# Mutating a nanobody against a fatty-acid binding protein

The target is a cytosolic fatty-acid binding domain protein from Pieridae, possibly a single domain of it: MDFLGKIYKLDRSENFEEFLASLNLPEDKIAQIKIKTSQTLTKEGDNYVLTTILPDGKKEMKFQSGVEFDEKVSPEVTAKTTFTVSGNKVTQKQTFDDGKTINYVREFTADTLKVTLTSSFWDGTAVRYYVAE

The starting binder is a 117-residue nanobody: QVQLVESGGGLVQAGGSLRLSCAASGITVSKYYMAWYRQDPGKQRALVARISDDGRIKYDDSVKGRFTISRDNAKNTVHLQMNSLKPEDTAVYYCNARTFLFLASYWGQGTQVTVSS

This is the structural model for those sequences.
């Protein structure tokens, strides 16, 4: 797996602002969420770690493929989350306590990461494109 | 400038009723998770009732069958009808508005409810 351990930096997005608007956020909160991030996926035995790299820190999420866990999305929000790893494709499904869902499809290559985002509450599709450093 | 203004609190005898109101400005209540929380002295705020943006409702078990949350989209308000009140319902009640992922969350100033035996 030649994509493990590489850092993929956000390059551009499609329809991401429409997805953010579907969350009914004030305009100033939307601007804060647009901060450029990077992602890296590592593997330790059967455990994966997805790391989101922020300007001022890191967030790590540890998981096993196909095993549901409680993901802390924020201090007050927990999702039931399952990642599935199949070759270079990593899917993530989040289910929230009100029944809403968000789905992410991550497709890695040696040079790129494409993240496709869909949900139960918005009928569009958002895509975020990352480039390996 | 999001503002939530609670009203309708006061002193009531056990077995009585109160109707709390939360007037919202700066947001549209039908697009937010609207909730009532209570706070006892020295404790964290606890959820009493919530209505989600799609209309799903959740109650704390202690108030099921006695309290009803509702929303009035035309007046941009949320209500808590409190029936069969008990002394243990005495608390400060807060209106809360939040987005789906708690990416924004707003609180009112609170309204005192006191239930005498």
């Amino acid at each position: 797996m030649d994509f493990l351990g590489k850092i993929y930096k956000l390059d551009r997005s499609e329809n991401f602002e429409e997805f953010l608007a579907s969350l009914n956020l004030p305009e100033d909160k939307i601007a804060q969420i647009k901060i450029k991030t990077s992602q890296t996926l590592t593997k330790e035995g059967d455990n994966y770690v997805l790391t989101t790299i922020l300007p001022d820190g890191k967030k790590e999420m540890k998981f096993q493929s196909g095993v549901e866990f409680d993901e802390k999305v924020s201090p007050e929000v927990t999702a039931k989350t399952t990642f599935t790893v199949s070759g270079n494709k990593v899917t993530q499904k989040q289910t929230f306590d009100d029944g809403k869902t968000i789905n992410y499809v991550r497709e890695f290559t040696a040079d790129t990461l494409k993240v496709t985002l869909t949900s139960s509450f918005w009928d569009g599709t958002a895509v975020r494109y990352y480039v390996a450093e | 400038q999001v503002q939530l203004v609670e009203s309708g609190g006061g002193l009531v005898q056990a077995g009585g009723s109160l109707r709390l109101s939360c007037a919202a400005s700066g947001i549209t209540v039908s697009k937010y998770y609207m909730a009532w929380y209570r706070q006892d002295p020295g404790k964290q705020r606890a959820l009493v009732a919530r209505i989600s943006d799609d209309g799903r409702i959740k109650y704390d078990d202690s108030v099921k069958g006695r309290f009803t949350i509702s929303r009035d989209n035309a007046k941009n308000t949320v209500h808590l009808q409190m029936n069969s009140l008990k002394p243990e319902d005495t608390a400060v009640y807060y209106c809360n508005a939040r987005t789906f992922l708690f990416l924004a969350s707003y609180w009112g100033q609170g309204t005192q409810v006191t239930v005498s035996s």

The site on the target combines hydrophobic residues, including Phe19, Leu23, Leu25, Val77, Phe96, Ile102 and Phe121, with polar Asn24 and Ser74 and charged Glu76, Asp97, Asp98 and Lys100. Numbering is sequential along each chain and follows no antibody scheme.

All structures and binding effects here come from computed models of the complex, not from measurements. Each mutant is made from and compared with the best design so far, called the reference.

## 1. Asparagine in place of Tyr33

The starting nanobody has no reliable modelled placement, so Tyr33 in CDR1 has no assignable partners. What does asparagine do here?

Predicted affinity decreases. The mutant cannot be placed reliably either, so contacts offer no explanation.

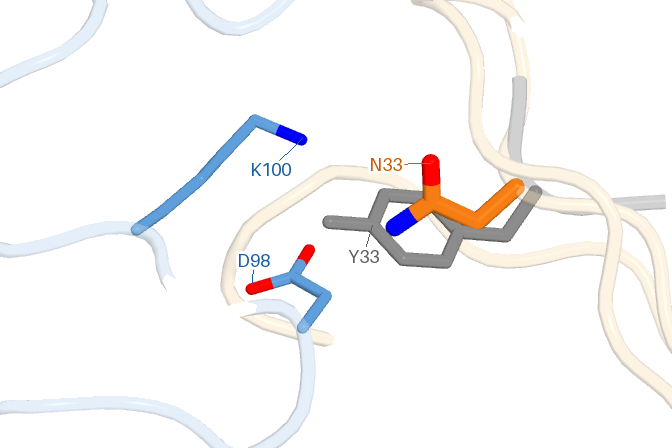
Asparagine (orange) in place of Tyr33 (gray), with target Asp98 and Lys100 (blue). Only one of the repeated predictions is pictured each time, with dashes for its possible hydrogen bonds; only those that persist from model to model count as bonds in the text.

## 2. Leucine in place of Phe100

The partners of Phe100 in CDR3 are equally uncertain. How does leucine compare?

Predicted affinity increases, and this mutant becomes the reference. The complex now takes a defined shape, with Leu100 against target Leu23, Phe96, Lys100 and Phe121. A branched aliphatic side chain probably fits this largely hydrophobic patch better than a rigid ring.

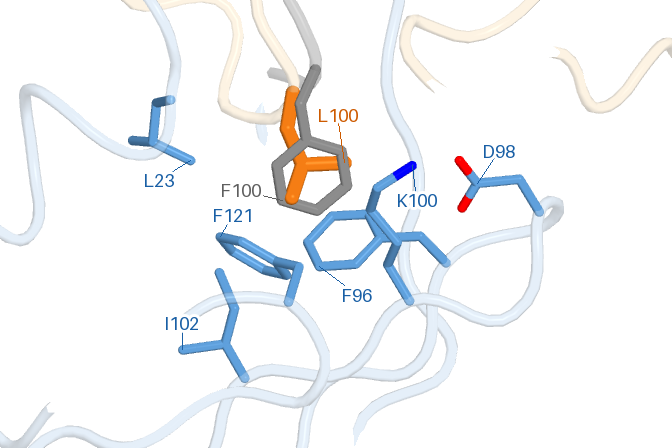
Leucine in place of Phe100, with target Leu23, Phe96, Lys100 and Phe121.

## 3. Valine in place of Arg56

Arg56 in CDR2 rests against target Asp98 and hydrogen-bonds to its backbone. What follows from using valine?

The mutation increases predicted affinity and is carried forward. Val56 still touches Asp98 but loses the hydrogen bond, so contacts alone do not explain the gain. Holding a long, flexible arginine still may cost more than its bond returns.

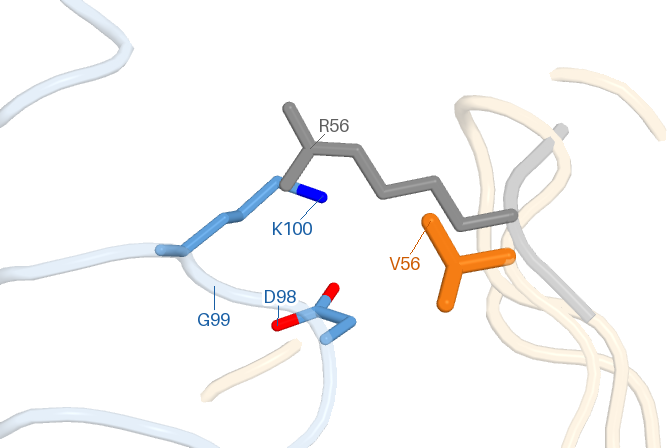
Valine in place of Arg56, with target Asp98, Gly99 and Lys100.

## 4. Serine in place of Thr99

Thr99 in CDR3 lies against target Leu25. How does serine, one methyl group smaller, fare?

Predicted affinity decreases sharply. The nanobody no longer has a dependable placement, which suggests that the methyl supports either the Leu25 contact or the shape of CDR3.

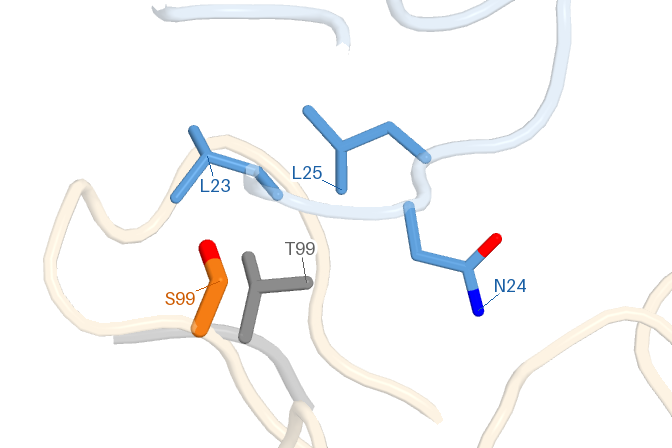
Serine in place of Thr99, with target Leu23, Asn24 and Leu25.

## 5. Glutamate in place of Tyr32

Tyr32 in CDR1 hydrogen-bonds to the backbone of target Asn24. What happens with glutamate?

A large decrease in predicted affinity follows, and the binding arrangement becomes uncertain. Glutamate probably cannot reproduce tyrosine's reach or hydrogen bond, and its charge may be costly to bury.

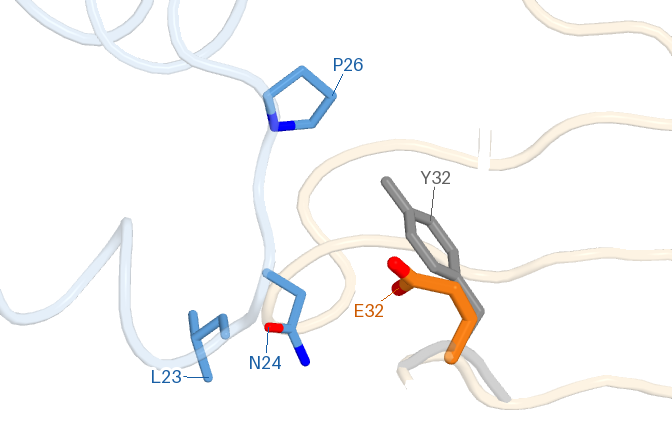
Glutamate in place of Tyr32, overlaid on the reference's pose, with target Leu23, Asn24 and Pro26.

## 6. Isoleucine in place of Thr28

Thr28 in CDR1 has no consistent partner on the target. What is the effect of isoleucine?

Predicted affinity is essentially unchanged, so Thr28 stays. Isoleucine also finds no lasting contact, presumably leaving its hydrophobic surface unused.

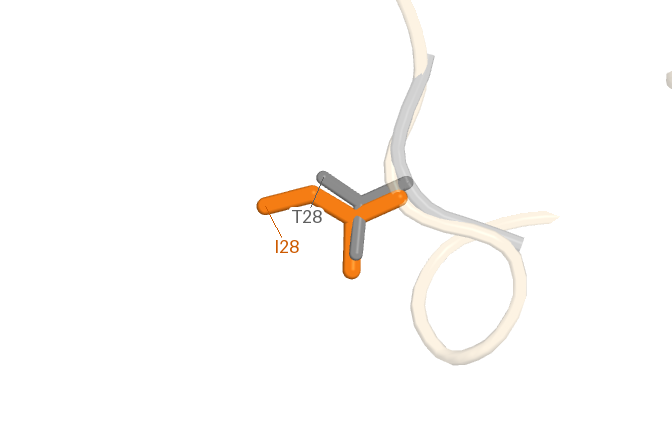
Isoleucine in place of Thr28, with no target residue near enough to show.

## 7. Aspartate in place of Phe102

Phe102 in CDR3 lies along target Ser74, Pro75 and Glu76. How does aspartate perform?

Predicted affinity increases greatly, making this the reference. Asp102 hydrogen-bonds to target Ser74 and touches Val77, suggesting that a small polar group suits this edge of the site. Elsewhere, binder Asp54 no longer sits near the like charge of target Asp98, and binder Leu103 loses contact with target Ile33.

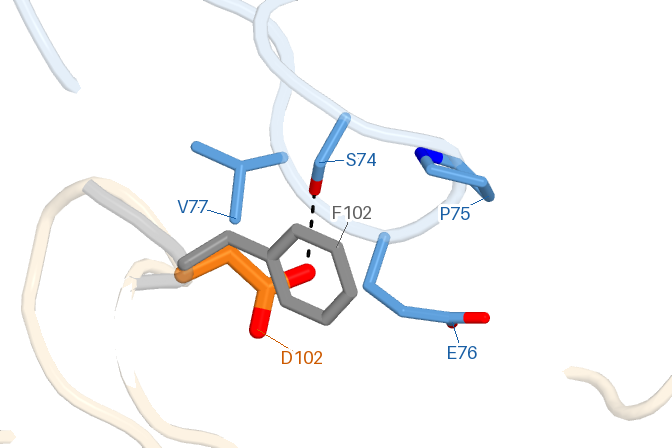
Aspartate in place of Phe102, with target Ser74, Pro75, Glu76 and Val77.

## 8. Histidine in place of Val56

Binder Val56 touches target Asp98. What does histidine change?

Predicted affinity holds steady, and valine is retained. His56 also touches Asp98, while binder Asp54 returns toward that residue and binder Leu103 regains target Ile33. This position seems to accept more than one shape.

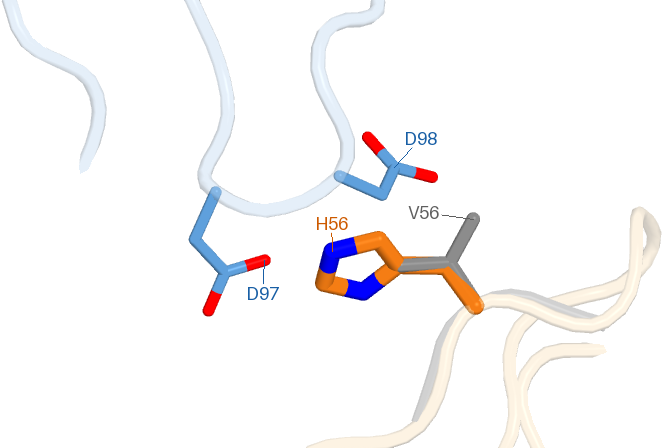
Histidine in place of Val56, with target Asp97 and Asp98.

## 9. Threonine in place of Asp102

Binder Asp102 hydrogen-bonds to target Ser74 and contacts Val77. What happens with uncharged threonine?

There is little change in predicted affinity, and the reference keeps aspartate. Thr102 preserves the Ser74 bond without touching Val77, so small size and hydrogen bonding probably matter more than charge.

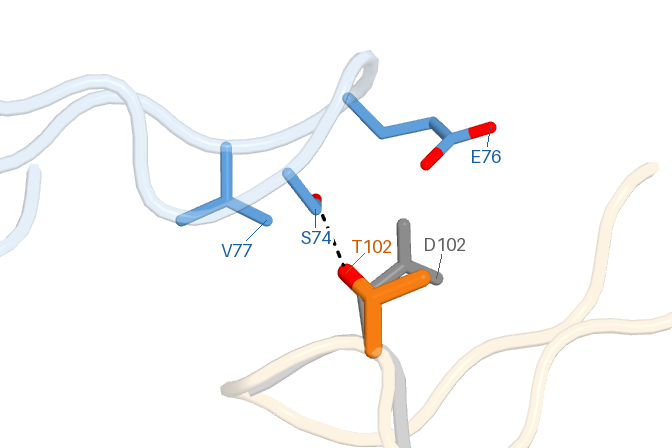
Threonine in place of Asp102, with target Ser74, Glu76 and Val77.

## 10. Leucine in place of Ala104

Ala104 in CDR3 only grazes target Leu25. What comes of the larger leucine?

Predicted affinity stays about level, so alanine remains. Leu104 reaches target Leu25, Pro26 and Lys29, but this extra contact apparently brings no net benefit.

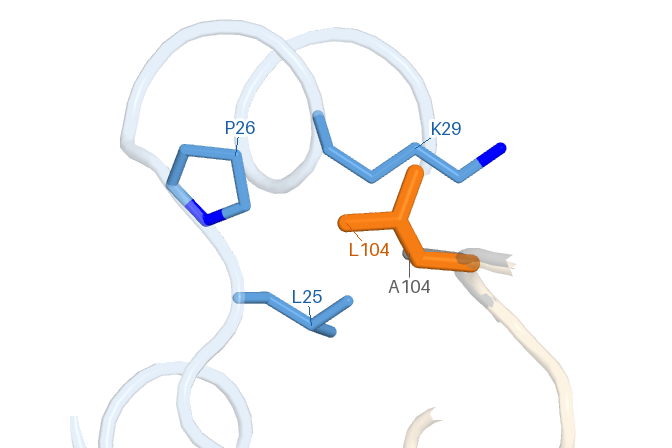
Leucine in place of Ala104, with target Leu25, Pro26 and Lys29.

## 11. Phenylalanine in place of Leu100

Binder Leu100 sits among target Leu23, Phe96, Lys100 and Phe121. How does the original phenylalanine fare in the present reference?

It decreases predicted affinity. The ring keeps those partners and adds target Ile102, but binder Ser52 loses target Asp98, and binder Arg98 and Asp102 lose target Val77. Accommodating the ring probably shifts other parts of the interface.

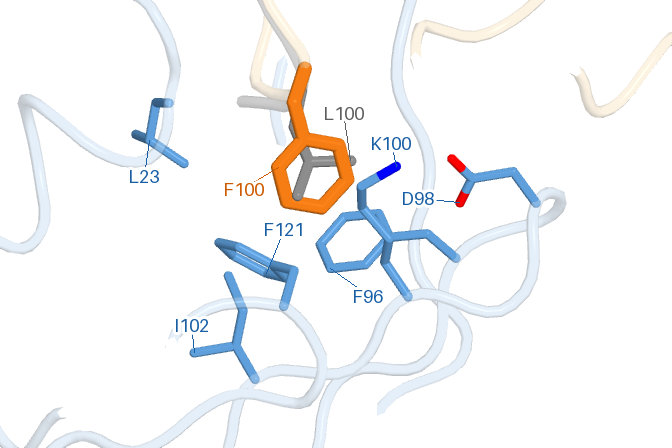
Phenylalanine in place of Leu100, with target Leu23, Phe96, Lys100, Ile102 and Phe121.

## 12. Glutamate in place of Asp53

Asp53 in CDR2 forms a salt bridge with target Lys100, close to the like charge of target Asp98. What does a longer acid do?

Predicted affinity hardly moves, and Asp53 stays. Glu53 keeps both the attraction and the repulsion, which may explain the tie, although binder Asp54 also approaches Asp98.

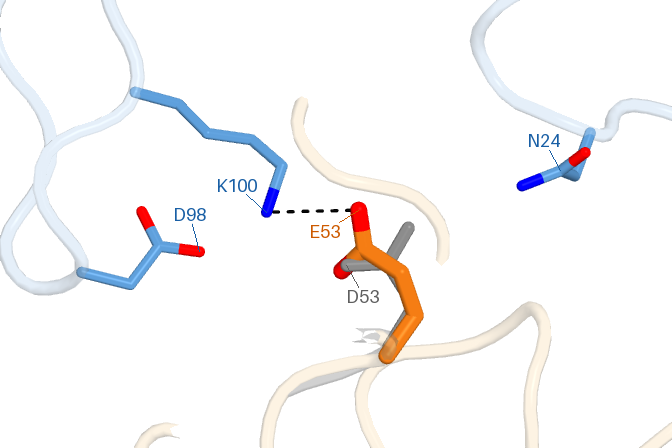
Glutamate in place of Asp53, with target Asn24, Asp98 and Lys100.

## 13. Histidine in place of Leu100

Binder Leu100 contacts target Leu23, Phe96, Lys100 and Phe121. How does histidine compare?

Predicted affinity decreases. His100 meets the same residues, while framework Trp107 of the binder loses target Glu76. A polar ring is probably a poorer match for these mostly nonpolar surroundings.

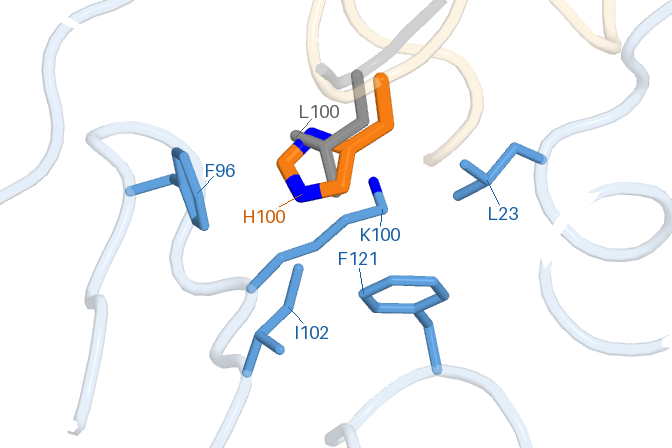
Histidine in place of Leu100, with target Leu23, Phe96, Lys100 and Phe121.

## 14. Leucine in place of Thr99

Binder Thr99 rests on target Leu25. What results from leucine here?

The result is a decrease in predicted affinity. Leu99 touches target Asn24 and Leu25, but binder Tyr32 loses its bond to Asn24, and binder Leu100 and Leu101 lose target Lys100 and Leu23, respectively. Binder Asp54 also nears target Asp98. Taken with serine, this suggests a space fitted to threonine's size and branching.

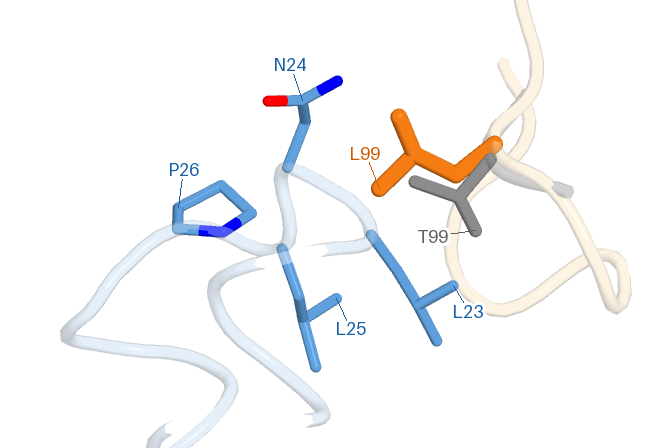
Leucine in place of Thr99, with target Leu23, Asn24, Leu25 and Pro26.

## 15. Tyrosine in place of Asp102

Binder Asp102 meets target Ser74 and Val77, hydrogen-bonding to the serine. What does tyrosine, with its hydroxyl group, do?

Predicted affinity decreases steeply. Like phenylalanine, Tyr102 lies along target Ser74, Pro75 and Glu76 without the hydrogen bond, its hydroxyl probably held too far out. Binder Asp54 again approaches target Asp98, but mutants 8 and 12 tolerate that, so the ring is the likelier cause.

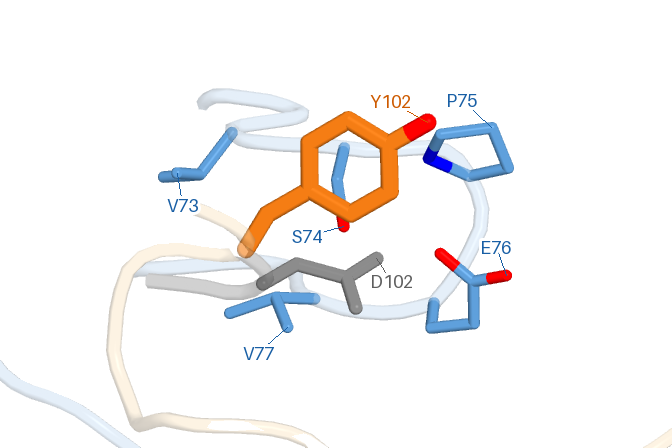
Tyrosine in place of Asp102, with target Ser74, Pro75, Glu76 and Val77.

## 16. Arginine in place of Lys58

Lys58 in CDR2 forms a salt bridge with target Asp97. What is the effect of arginine?

Predicted affinity is much the same, and lysine is kept. Arg58 retains the bridge and adds packing and a hydrogen bond to the Asp97 backbone. The charge pairing, which either residue supplies, may be what counts.

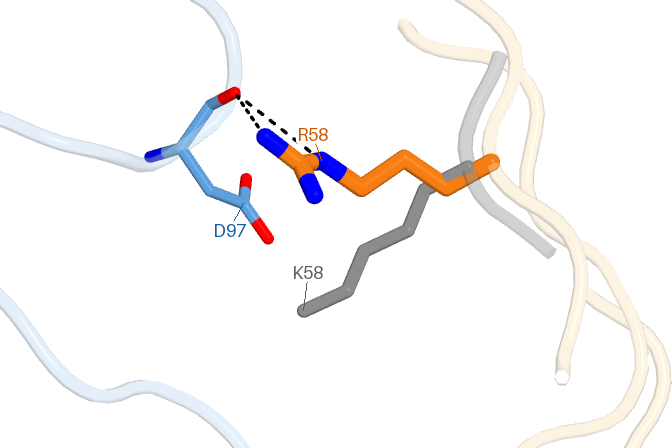
Arginine in place of Lys58, with target Asp97.

## What the target favors

The best design carries leucine in place of Phe100, valine in place of Arg56 and aspartate in place of Phe102, and its predicted affinity is far above that of the start.

Its sequence is: QVQLVESGGGLVQAGGSLRLSCAASGITVSKYYMAWYRQDPGKQRALVARISDDGVIKYDDSVKGRFTISRDNAKNTVHLQMNSLKPEDTAVYYCNARTLLDLASYWGQGTQVTVSS

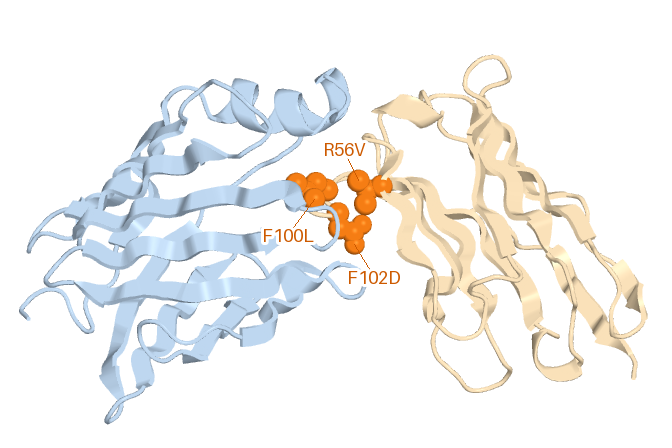
The final complex, with the target pale blue, the binder pale orange, and binder Val56, Leu100 and Asp102 as orange spheres.

In this confidently modelled interface, CDR3 covers the hydrophobic patch. Binder Leu100 and Leu101 share target Leu23 and Phe96, while binder Thr99 and Leu103 meet target Leu25. Around them, binder Tyr32 hydrogen-bonds to target Asn24, and binder Tyr33 to target Asp98 and Lys100. Binder Arg50 and Lys58 pair with target Asp97, and binder Asp53 and Asp54 with target Lys100.

On the binder, the predictions favor aliphatic leucine at 100, compact threonine at 99, a small hydrogen-bonding residue at 102 and the tyrosines at 32 and 33. They accept valine or histidine at 56, either acid at 53, and lysine or arginine at 58. They disfavor rings at 100 and 102, arginine at 56, and shrinking or enlarging residue 99, especially when a new contact comes at the expense of neighboring ones.